Client: One residue stands out on this target, a DUF1579 domain-containing protein from Planctomycetota: a valine in a loop, where greasy side chains from two of the binder's helices converge. These are the chains we start from.
Target, possibly one domain of the full protein: MKKICFFTLLALIAGGCQISNTLKNDKDIAKTFPKSLAAVWEGYFSEIHWVIKFSPEGTIEFAKPPFVGEFVGENSEAIFPMQGDNNTMIVKTGDFLVDYKSDGTLNVSLEIINCDAMTPVGRMEMRGTEYLLGKVDLEKGIWDATWITDGTYWITPLGDERTELPKDEEDGGNEITLKRMIRKDDPNAPSK
Starting binder, a 64-residue minibinder: MKIFSFIRRIYKALEKAADKKGMSKEELKEVLKKFISSFADEEDRSYFSKAYIELMAEIDKYLR

Modelled complex:
Amino acid sequence: MKKICFFTLLALIAGGCQISNTLKNDKDIAKTFPKSLAAVWEGYFSEIHWVIKFSPEGTIEFAKPPFVGEFVGENSEAIFPMQGDNNTMIVKTGDFLVDYKSDGTLNVSLEIINCDAMTPVGRMEMRGTEYLLGKVDLEKGIWDATWITDGTYWITPLGDERTELPKDEEDGGNEITLKRMIRKDDPNAPSK
Amino acid sequence: MKIFSFIRRIYKALEKAADKKGMSKEELKEVLKKFISSFADEEDRSYFSKAYIELMAEIDKYLR
């Protein structure tokens, strides 16, 4: 109902549609969340690195999205040094949401309230939501997902006027979709 | 792919600012290399290095 509506609303906005209404609360998610999902999941498709750990309660314990130098939790603020003199990245996160269904649907969203980096090309900023939308095979420990970023980026290039990064009009069909996240072995878990 | 296009989008914005400042293309390339080196994660640096190579090849093709 309410939590489902949040995921559905965000997915529809990203896909050009809008649905309001219902999401499951976190307690309901925990009751239906398989223990085998409560692990570290890692994807290396095309060298793009994602790490997500789910809790036994069906929340995201931490994530490391691409280009963020450290692990982040939901509703937090972290400051990371970047390499080079006086370069930093500030990451402010919002809600991290998980939608798992008995048909194997596993969808996550990571809200980025603000990512703000001082870099050699100038100040860079981002706000939006990172999505991983897909299906999990719990027996194989494989989560096949599509990575979608719904966000806005700004740059103050070389100290010049702040501007929104132009939309990519020439994304020439070279899409990198994170096709497969793999459940990593837990040293305390039984082998299968 | 959105990540490959990200470096292209940065380059387009930098090119405009570099023109205003009278910065040469060689100077702009060096700034972009420093940007790539600024990421703490080695995998991110590797990814952007490859994206940079592809972008430079595309620019050479476009300017023919």

Consultant: That valine is the target's Val121. In the starting model, the binder's Leu14 on helix 1 and Val31 and Phe35 on helix 2 pack against it. Around this greasy centre, helix 1 also reaches the acidic Asp160 and Asp168 with Lys20 and Arg8, while helix 3 lies near the target's Tyr44 and Phe67. Every structure and every binding effect we discuss is a computer prediction, not a measurement, and may be mistaken.

Client: The first trial is p.Phe35Leu, on helix 2. The old ring packs on the target's Thr119, Val121 and Met124. Tell me if the substitution compromises binding.

Consultant: No, predicted binding is essentially intact, and the starting binder remains the working design. Leu35 keeps all three contacts. The likely reason is that leucine, though not aromatic, is still large and greasy enough for this patch.

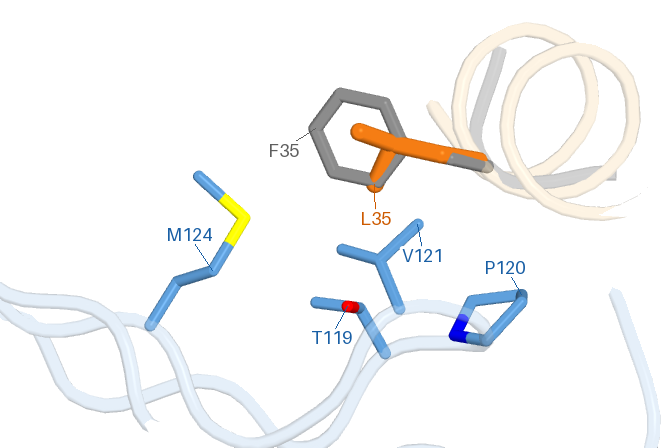
Binder p.Phe35Leu beside the target's Thr119, Pro120, Val121 and Met124, with the old side chain gray, the new one orange and the target blue. The close-ups each come from a single predicted structure, whose polar contacts are dashed; the text counts only contacts that most of the models share.

Client: Next is p.Val31Ile, one helical turn earlier. Val31 packs on the target's Val121. Which better describes the variant: a stronger binder than the working design, or a weaker one?

Consultant: Neither; it is predicted to bind about equally well, so Val31 stays. Ile31 keeps Val121 and also reaches the target's Leu158. Elsewhere the binder's Tyr47 loses its packing on Phe67, which may offset that small greasy gain.

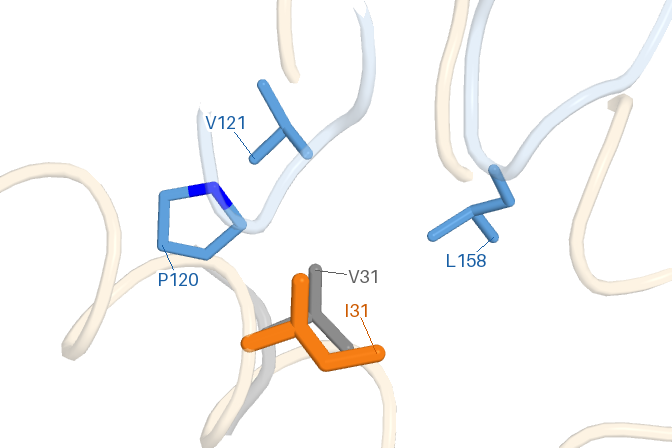
Binder p.Val31Ile beside the target's Pro120, Val121 and Leu158.

Client: Now p.Ala13Leu on helix 1. Ala13 only grazes the target's Ile155, Pro157 and Leu165. Does the larger side chain improve complementarity at the interface?

Consultant: No, predicted binding is unchanged, and the working design stands. Leu13 packs on the target's Thr163 and Leu165, but the whole binder shifts in the model. The new contacts probably come at the expense of the old fit.

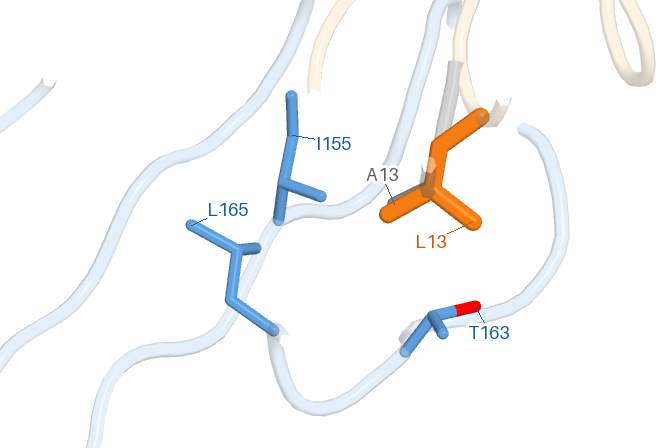
Binder p.Ala13Leu beside the target's Ile155, Thr163 and Leu165.

Client: This trial pairs p.Phe4Asn with p.Phe35Glu. Phe4, on helix 1, has no steady contact with the target; Phe35 packs on Thr119, Val121 and Met124. Characterise the effect on binding.

Consultant: Strongly unfavourable: binding is predicted to suffer badly, and neither substitution is kept. The model doesn't settle on a reliable position for the binder, so there are no new contacts to read. A negative charge at 35, facing a greasy patch, is a plausible cause, but the loss of Phe4 could contribute too.

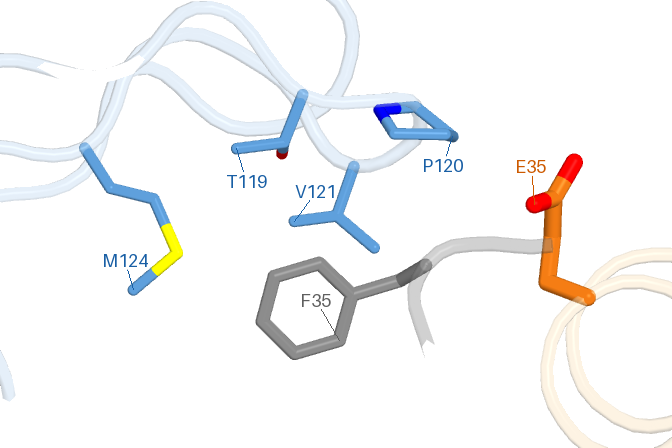
Binder p.Phe35Glu, laid onto the earlier design's pose, beside the target's Thr119, Pro120, Val121 and Met124.

Client: Then p.Ser38Asn, near the end of helix 2. Ser38 packs on the target's Pro120, and its backbone hydrogen-bonds with the backbone of Gln83. Determine whether binding rises after the substitution.

Consultant: No, it is predicted to fall, so Ser38 stays. Asn38 still packs on Pro120, but the backbone hydrogen bond with Gln83 is gone. Losing that bond may explain the result, with the bulkier side chain perhaps disturbing the close approach.

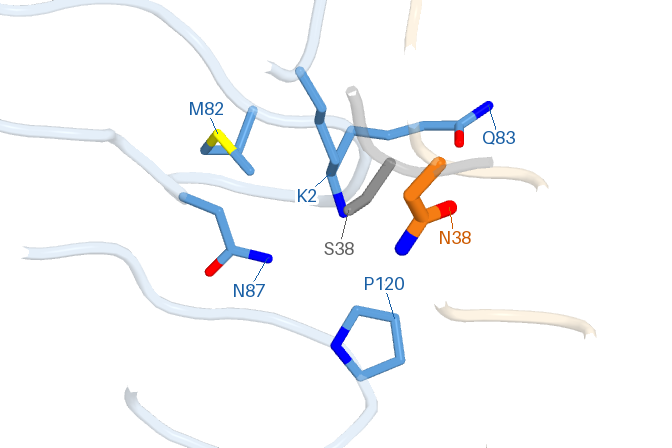
Binder p.Ser38Asn beside the target's Lys2, Met82, Gln83, Asn87 and Pro120.

Client: Another pair: p.Ala17Ile on helix 1 and p.Ala40Trp in the loop before helix 3. Ala17 packs on the target's Pro157 and Asp160, while Ala40 just brushes Pro81 and Gln83. Tighter or looser binding?

Consultant: Much looser, by prediction, and both alanines remain. Again there is no dependable pose. Both substitutions put bulk where a small side chain sat close to the target, so crowding is a fair guess, but the trial can't say which one matters more.

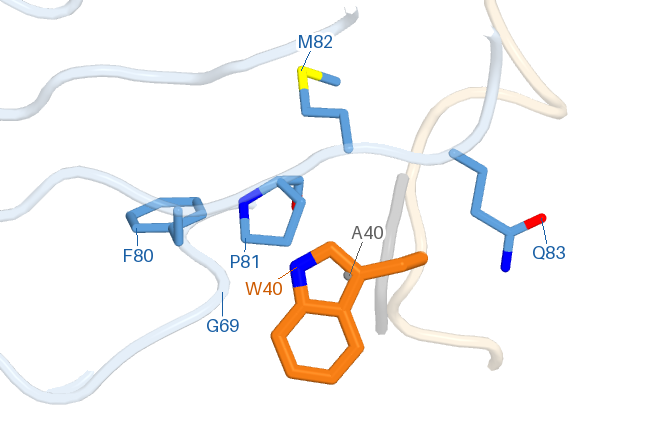
Binder p.Ala40Trp beside the target's Gly69, Phe80, Pro81, Met82 and Gln83.

Client: Now the first residue, with p.Met1Ser. Met1 sits in a loose end and makes no steady contact with the target. Tell me if the substitution compromises binding.

Consultant: It doesn't; it is predicted to strengthen it. The working design now carries p.Met1Ser. The Ser1 side chain hydrogen-bonds to the target's Glu47, and its backbone to Glu175. Next door, the binder's Lys2 gains packing on Trp147 and a hydrogen bond to Thr149. A small polar residue probably suits this polar surroundings better than a greasy one.

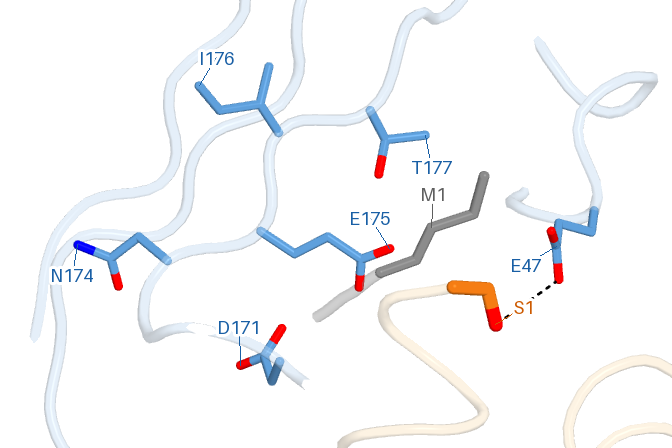
Binder p.Met1Ser beside the target's Glu47, Asp171, Asn174, Glu175, Ile176 and Thr177.

Client: On that design, the trial combines p.Arg8Lys and p.Ala17Leu, both on helix 1. Arg8 forms salt bridges with the target's Asp168 and Glu170; Ala17 packs on Pro157 and Leu158. Which better describes the variant: a stronger binder than the working design, or a weaker one?

Consultant: A much weaker one, by prediction, so Arg8 and Ala17 stay. Lys8 has no steady contact with the target, despite keeping the positive charge, and Leu17 packs on Pro157 and Asp160. The lost salt bridges are a likely part of the cost, but the added bulk at 17 can't be separated from them.

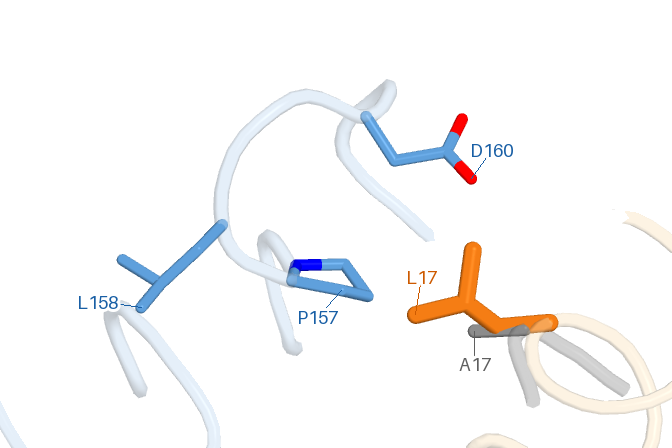
Binder p.Ala17Leu beside the target's Pro157, Leu158 and Asp160.

Client: Next, p.Lys34Trp on helix 2. Lys34 packs on the target's Pro120. Does the substitution improve complementarity there?

Consultant: No, predicted binding worsens greatly, and Lys34 is retained. The model gives no trustworthy pose, so the contacts can't explain the failure. The indole's sheer size may be too much for this spot.

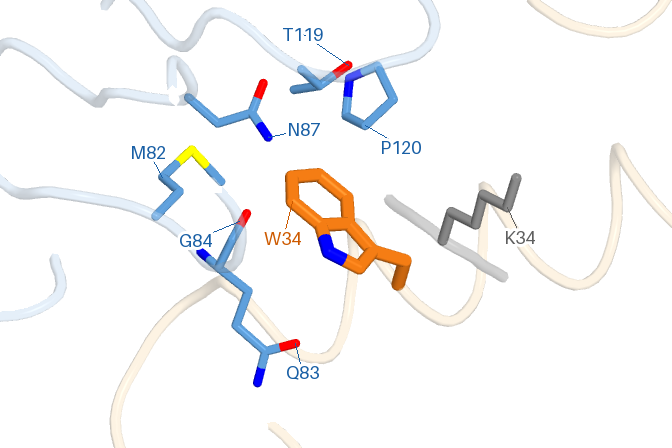
Binder p.Lys34Trp beside the target's Met82, Gln83, Gly84, Asn87, Thr119 and Pro120.

Client: A further pair: p.Ala17Arg on helix 1 and p.Arg45Lys on helix 3. Ala17 packs on the target's Pro157 and Leu158; Arg45 merely skims Gln83. Characterise the effect on binding.

Consultant: Unfavourable: binding is predicted to suffer, and neither substitution is carried forward. Yet Arg17 gains a salt bridge with the target's Asp160 and hydrogen bonds to Thr163 and the backbone of Glu161. Lys45 skims Gln83 as before. The binder shifts, and its Phe6 loses Phe67 while its Ser5 loses Asp171. Fitting the long Arg17 side chain may cost more than its polar contacts return, though two changes were made.

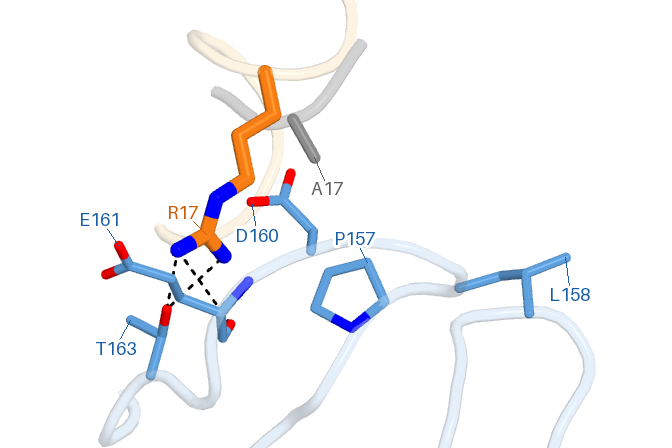
Binder p.Ala17Arg beside the target's Pro157, Leu158, Asp160, Glu161 and Thr163.

Client: Now p.Leu32Asn on helix 2. Leu32 has only a marginal contact with the target's Val121. Determine whether binding rises.

Consultant: No, it is predicted to fall, so Leu32 stays. Asn32 has the same marginal contact, while the binder's Lys2 loses Trp147 and Thr149, and its Phe6 loses Phe67. Since the local contact hardly changes, the harm may come from putting a polar group where the binder itself needs a greasy one.

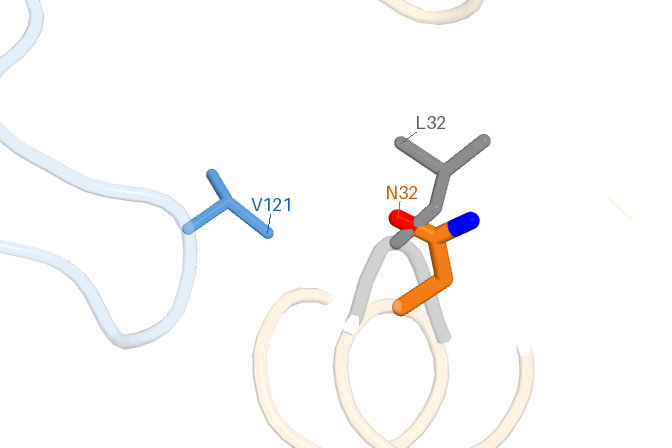
Binder p.Leu32Asn beside the target's Val121.

Client: The same position again, with p.Leu32Ala. The starting point is the same slight touch on Val121. Tighter or looser?

Consultant: Much looser, by prediction, and Leu32 remains in the working design. Ala32 no longer has a steady contact with the target, and the binder's Lys2 again loses Trp147 and Thr149. So slight a touch seems too little to explain so large a drop. Lost greasy bulk within the binder is a reasonable inference, and it would fit asparagine too.

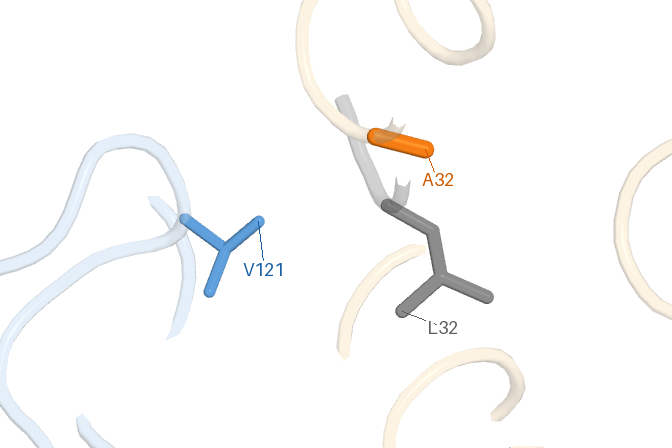
Binder p.Leu32Ala beside the target's Val121.

Client: This trial joins p.Lys34Glu on helix 2 and p.Asp44Tyr on helix 3. Lys34 packs on the target's Pro120; Asp44 grazes Lys64, Phe67 and Gly69. Tell me if the pair compromises binding.

Consultant: It doesn't; the prediction is stronger binding. Both substitutions join p.Met1Ser in the working design. Glu34 still packs on Pro120. Tyr44 packs on the target's Ile48 and Phe67, and its side chain hydrogen-bonds to the backbone of Phe67. An aromatic, partly polar side chain plausibly suits that site, but no trial separates the pair, so the credit is shared.

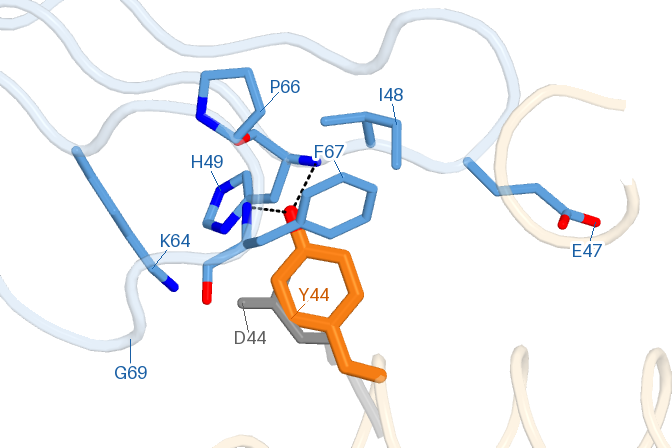
Binder p.Asp44Tyr beside the target's Glu47, Ile48, His49, Lys64, Pro66, Phe67 and Gly69.

Client: On the updated design, take p.Tyr47Asp, also on helix 3. The binder's Tyr47 packs on the target's Glu47. Which better describes the variant: a stronger binder than the working design, or a weaker one?

Consultant: A weaker one, by prediction, so Tyr47 stays. Asp47 still sits against the target's Glu47. That places two negative charges close together, and their repulsion is the likely problem.

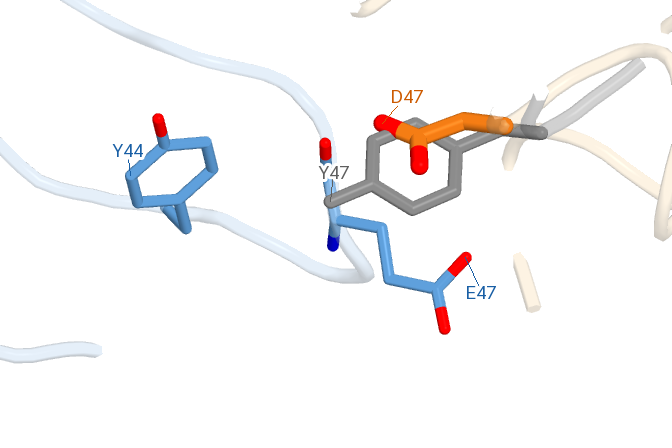
Binder p.Tyr47Asp beside the target's Tyr44 and Glu47.

Client: Then p.Glu42Phe, at the start of helix 3. Glu42 makes no steady contact with the target. Does a phenylalanine improve complementarity?

Consultant: No, predicted binding worsens, and Glu42 is kept. Phe42 does pack on the target's Phe67, Val68 and Gly69, and its backbone hydrogen-bonds to Lys64. But the binder's Asp41 loses its salt bridge with Lys64, and Ser38 loses its packing on Pro120. The new greasy contacts probably don't repay those losses.

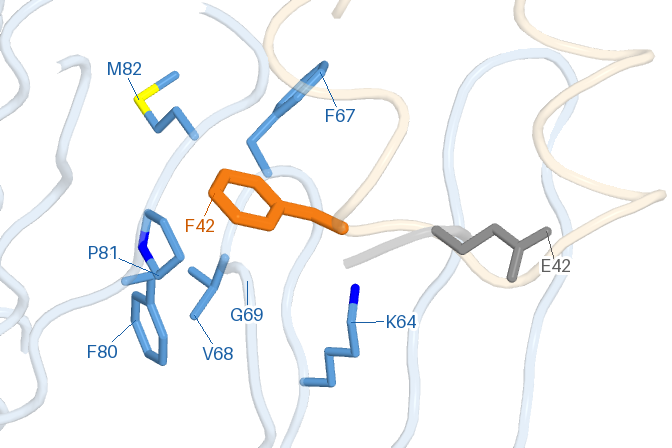
Binder p.Glu42Phe, with the old binder laid onto the new pose, beside the target's Lys64, Phe67, Val68, Gly69, Phe80, Pro81 and Met82.

Client: Back to helix 2 for p.Val31Phe. In the current model Val31 packs on the target's Val121 and Leu158. Characterise the effect on binding.

Consultant: Strongly unfavourable: binding is predicted to drop sharply, and Val31 stays. Phe31 packs on Val121 and Pro157, but the binder's Ile10 and Leu14 both lose Val121, and Arg8 loses its salt bridge with Asp168. The ring is probably too large here and pushes its neighbours aside.

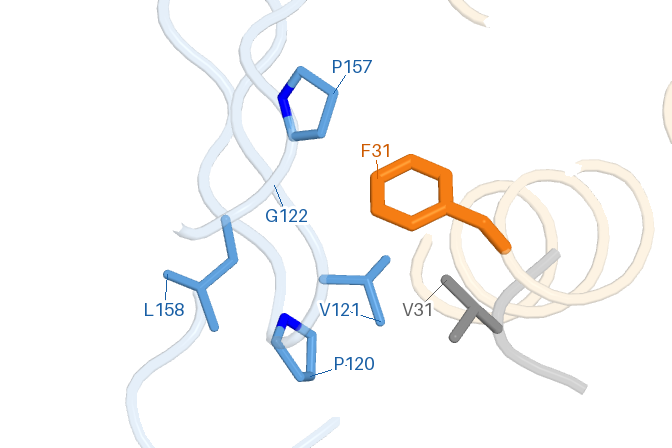
Binder p.Val31Phe beside the target's Pro120, Val121, Gly122, Pro157 and Leu158.

Client: Now p.Asp41Glu together with p.Glu42Phe. Asp41 holds a salt bridge with the target's Lys64, and Glu42 has no steady contact. Determine whether binding rises.

Consultant: No, it is predicted to fall, and the working design is unchanged. Glu41 hydrogen-bonds to the backbone of the target's Phe67 instead of pairing with Lys64, and Phe42 packs on Phe67. Losing the salt bridge is again a plausible cost, though the two substitutions can't be told apart here.

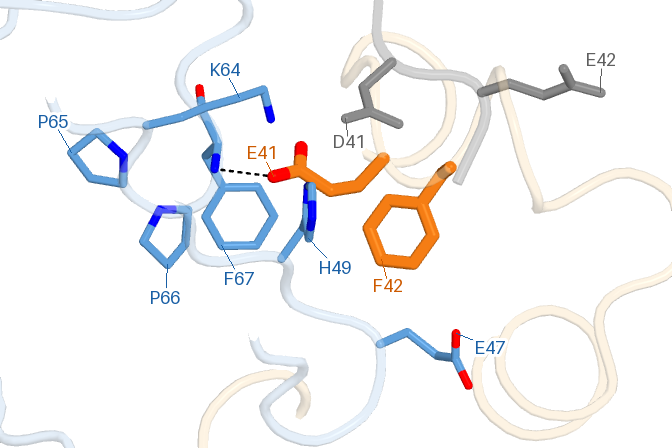
Binder p.Asp41Glu and p.Glu42Phe beside the target's Glu47, His49, Lys64, Pro65, Pro66 and Phe67.

Client: So which design comes out on top?

Consultant: The one carrying p.Met1Ser, p.Lys34Glu and p.Asp44Tyr, which is predicted to bind far better than the starting binder.
Best design: SKIFSFIRRIYKALEKAADKKGMSKEELKEVLKEFISSFADEEYRSYFSKAYIELMAEIDKYLR

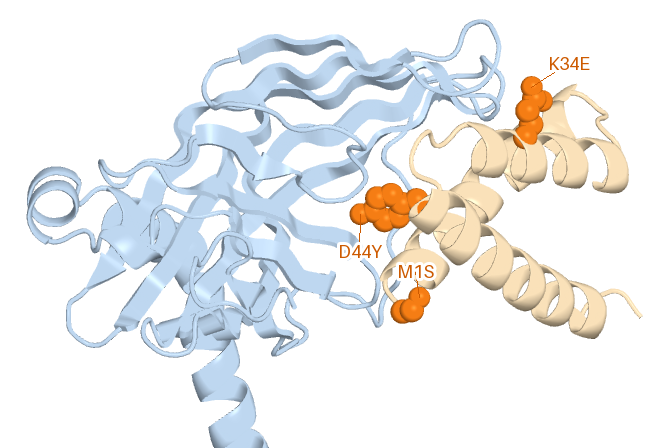
The whole predicted complex, target pale blue and binder pale orange, with the side chains that differ from the start, at positions 1, 34 and 44, as orange spheres.

Client: What, then, does this target want from a binder?

Consultant: The predictions favor a greasy centre against the target's Val121, Met124, Pro157 and Leu158, built from the binder's Phe6, Ile10, Leu14, Val31 and Phe35. Of these, only 31 and 35 were tested. Position 31 wants a mid-sized aliphatic: isoleucine matches valine, while phenylalanine is far worse. Position 35 accepts phenylalanine or leucine; glutamate did badly, though alongside a second change. Leu32 barely meets the target, yet both replacements hurt, so keep it large and greasy.

Around that centre, charge should be matched. Arg8 facing Asp168, Lys20 facing Asp160 and Asp41 facing Lys64 are pairings worth keeping, though Lys20 was never varied and the other two changed only alongside something else. Avoid an acid at 47, beside the target's Glu47.

On helix 3, tyrosine at 44 looks well suited to Ile48 and Phe67, but it arrived with Glu34, so its own share is unknown. Serine at 1 was favored on its own, although its direct contacts no longer appear in the final model, so the reason is less certain than the benefit.

Finally, be wary of bulk. Ser38 outdoes asparagine, tryptophan at 34 fares very badly, and phenylalanine at 42 loses in both trials despite touching more of the target. Every larger residue at 17 also loses, though always with a partner change. Leucine at 13 is tolerated but brings no gain. A new contact helps only if the rest of the interface keeps its place.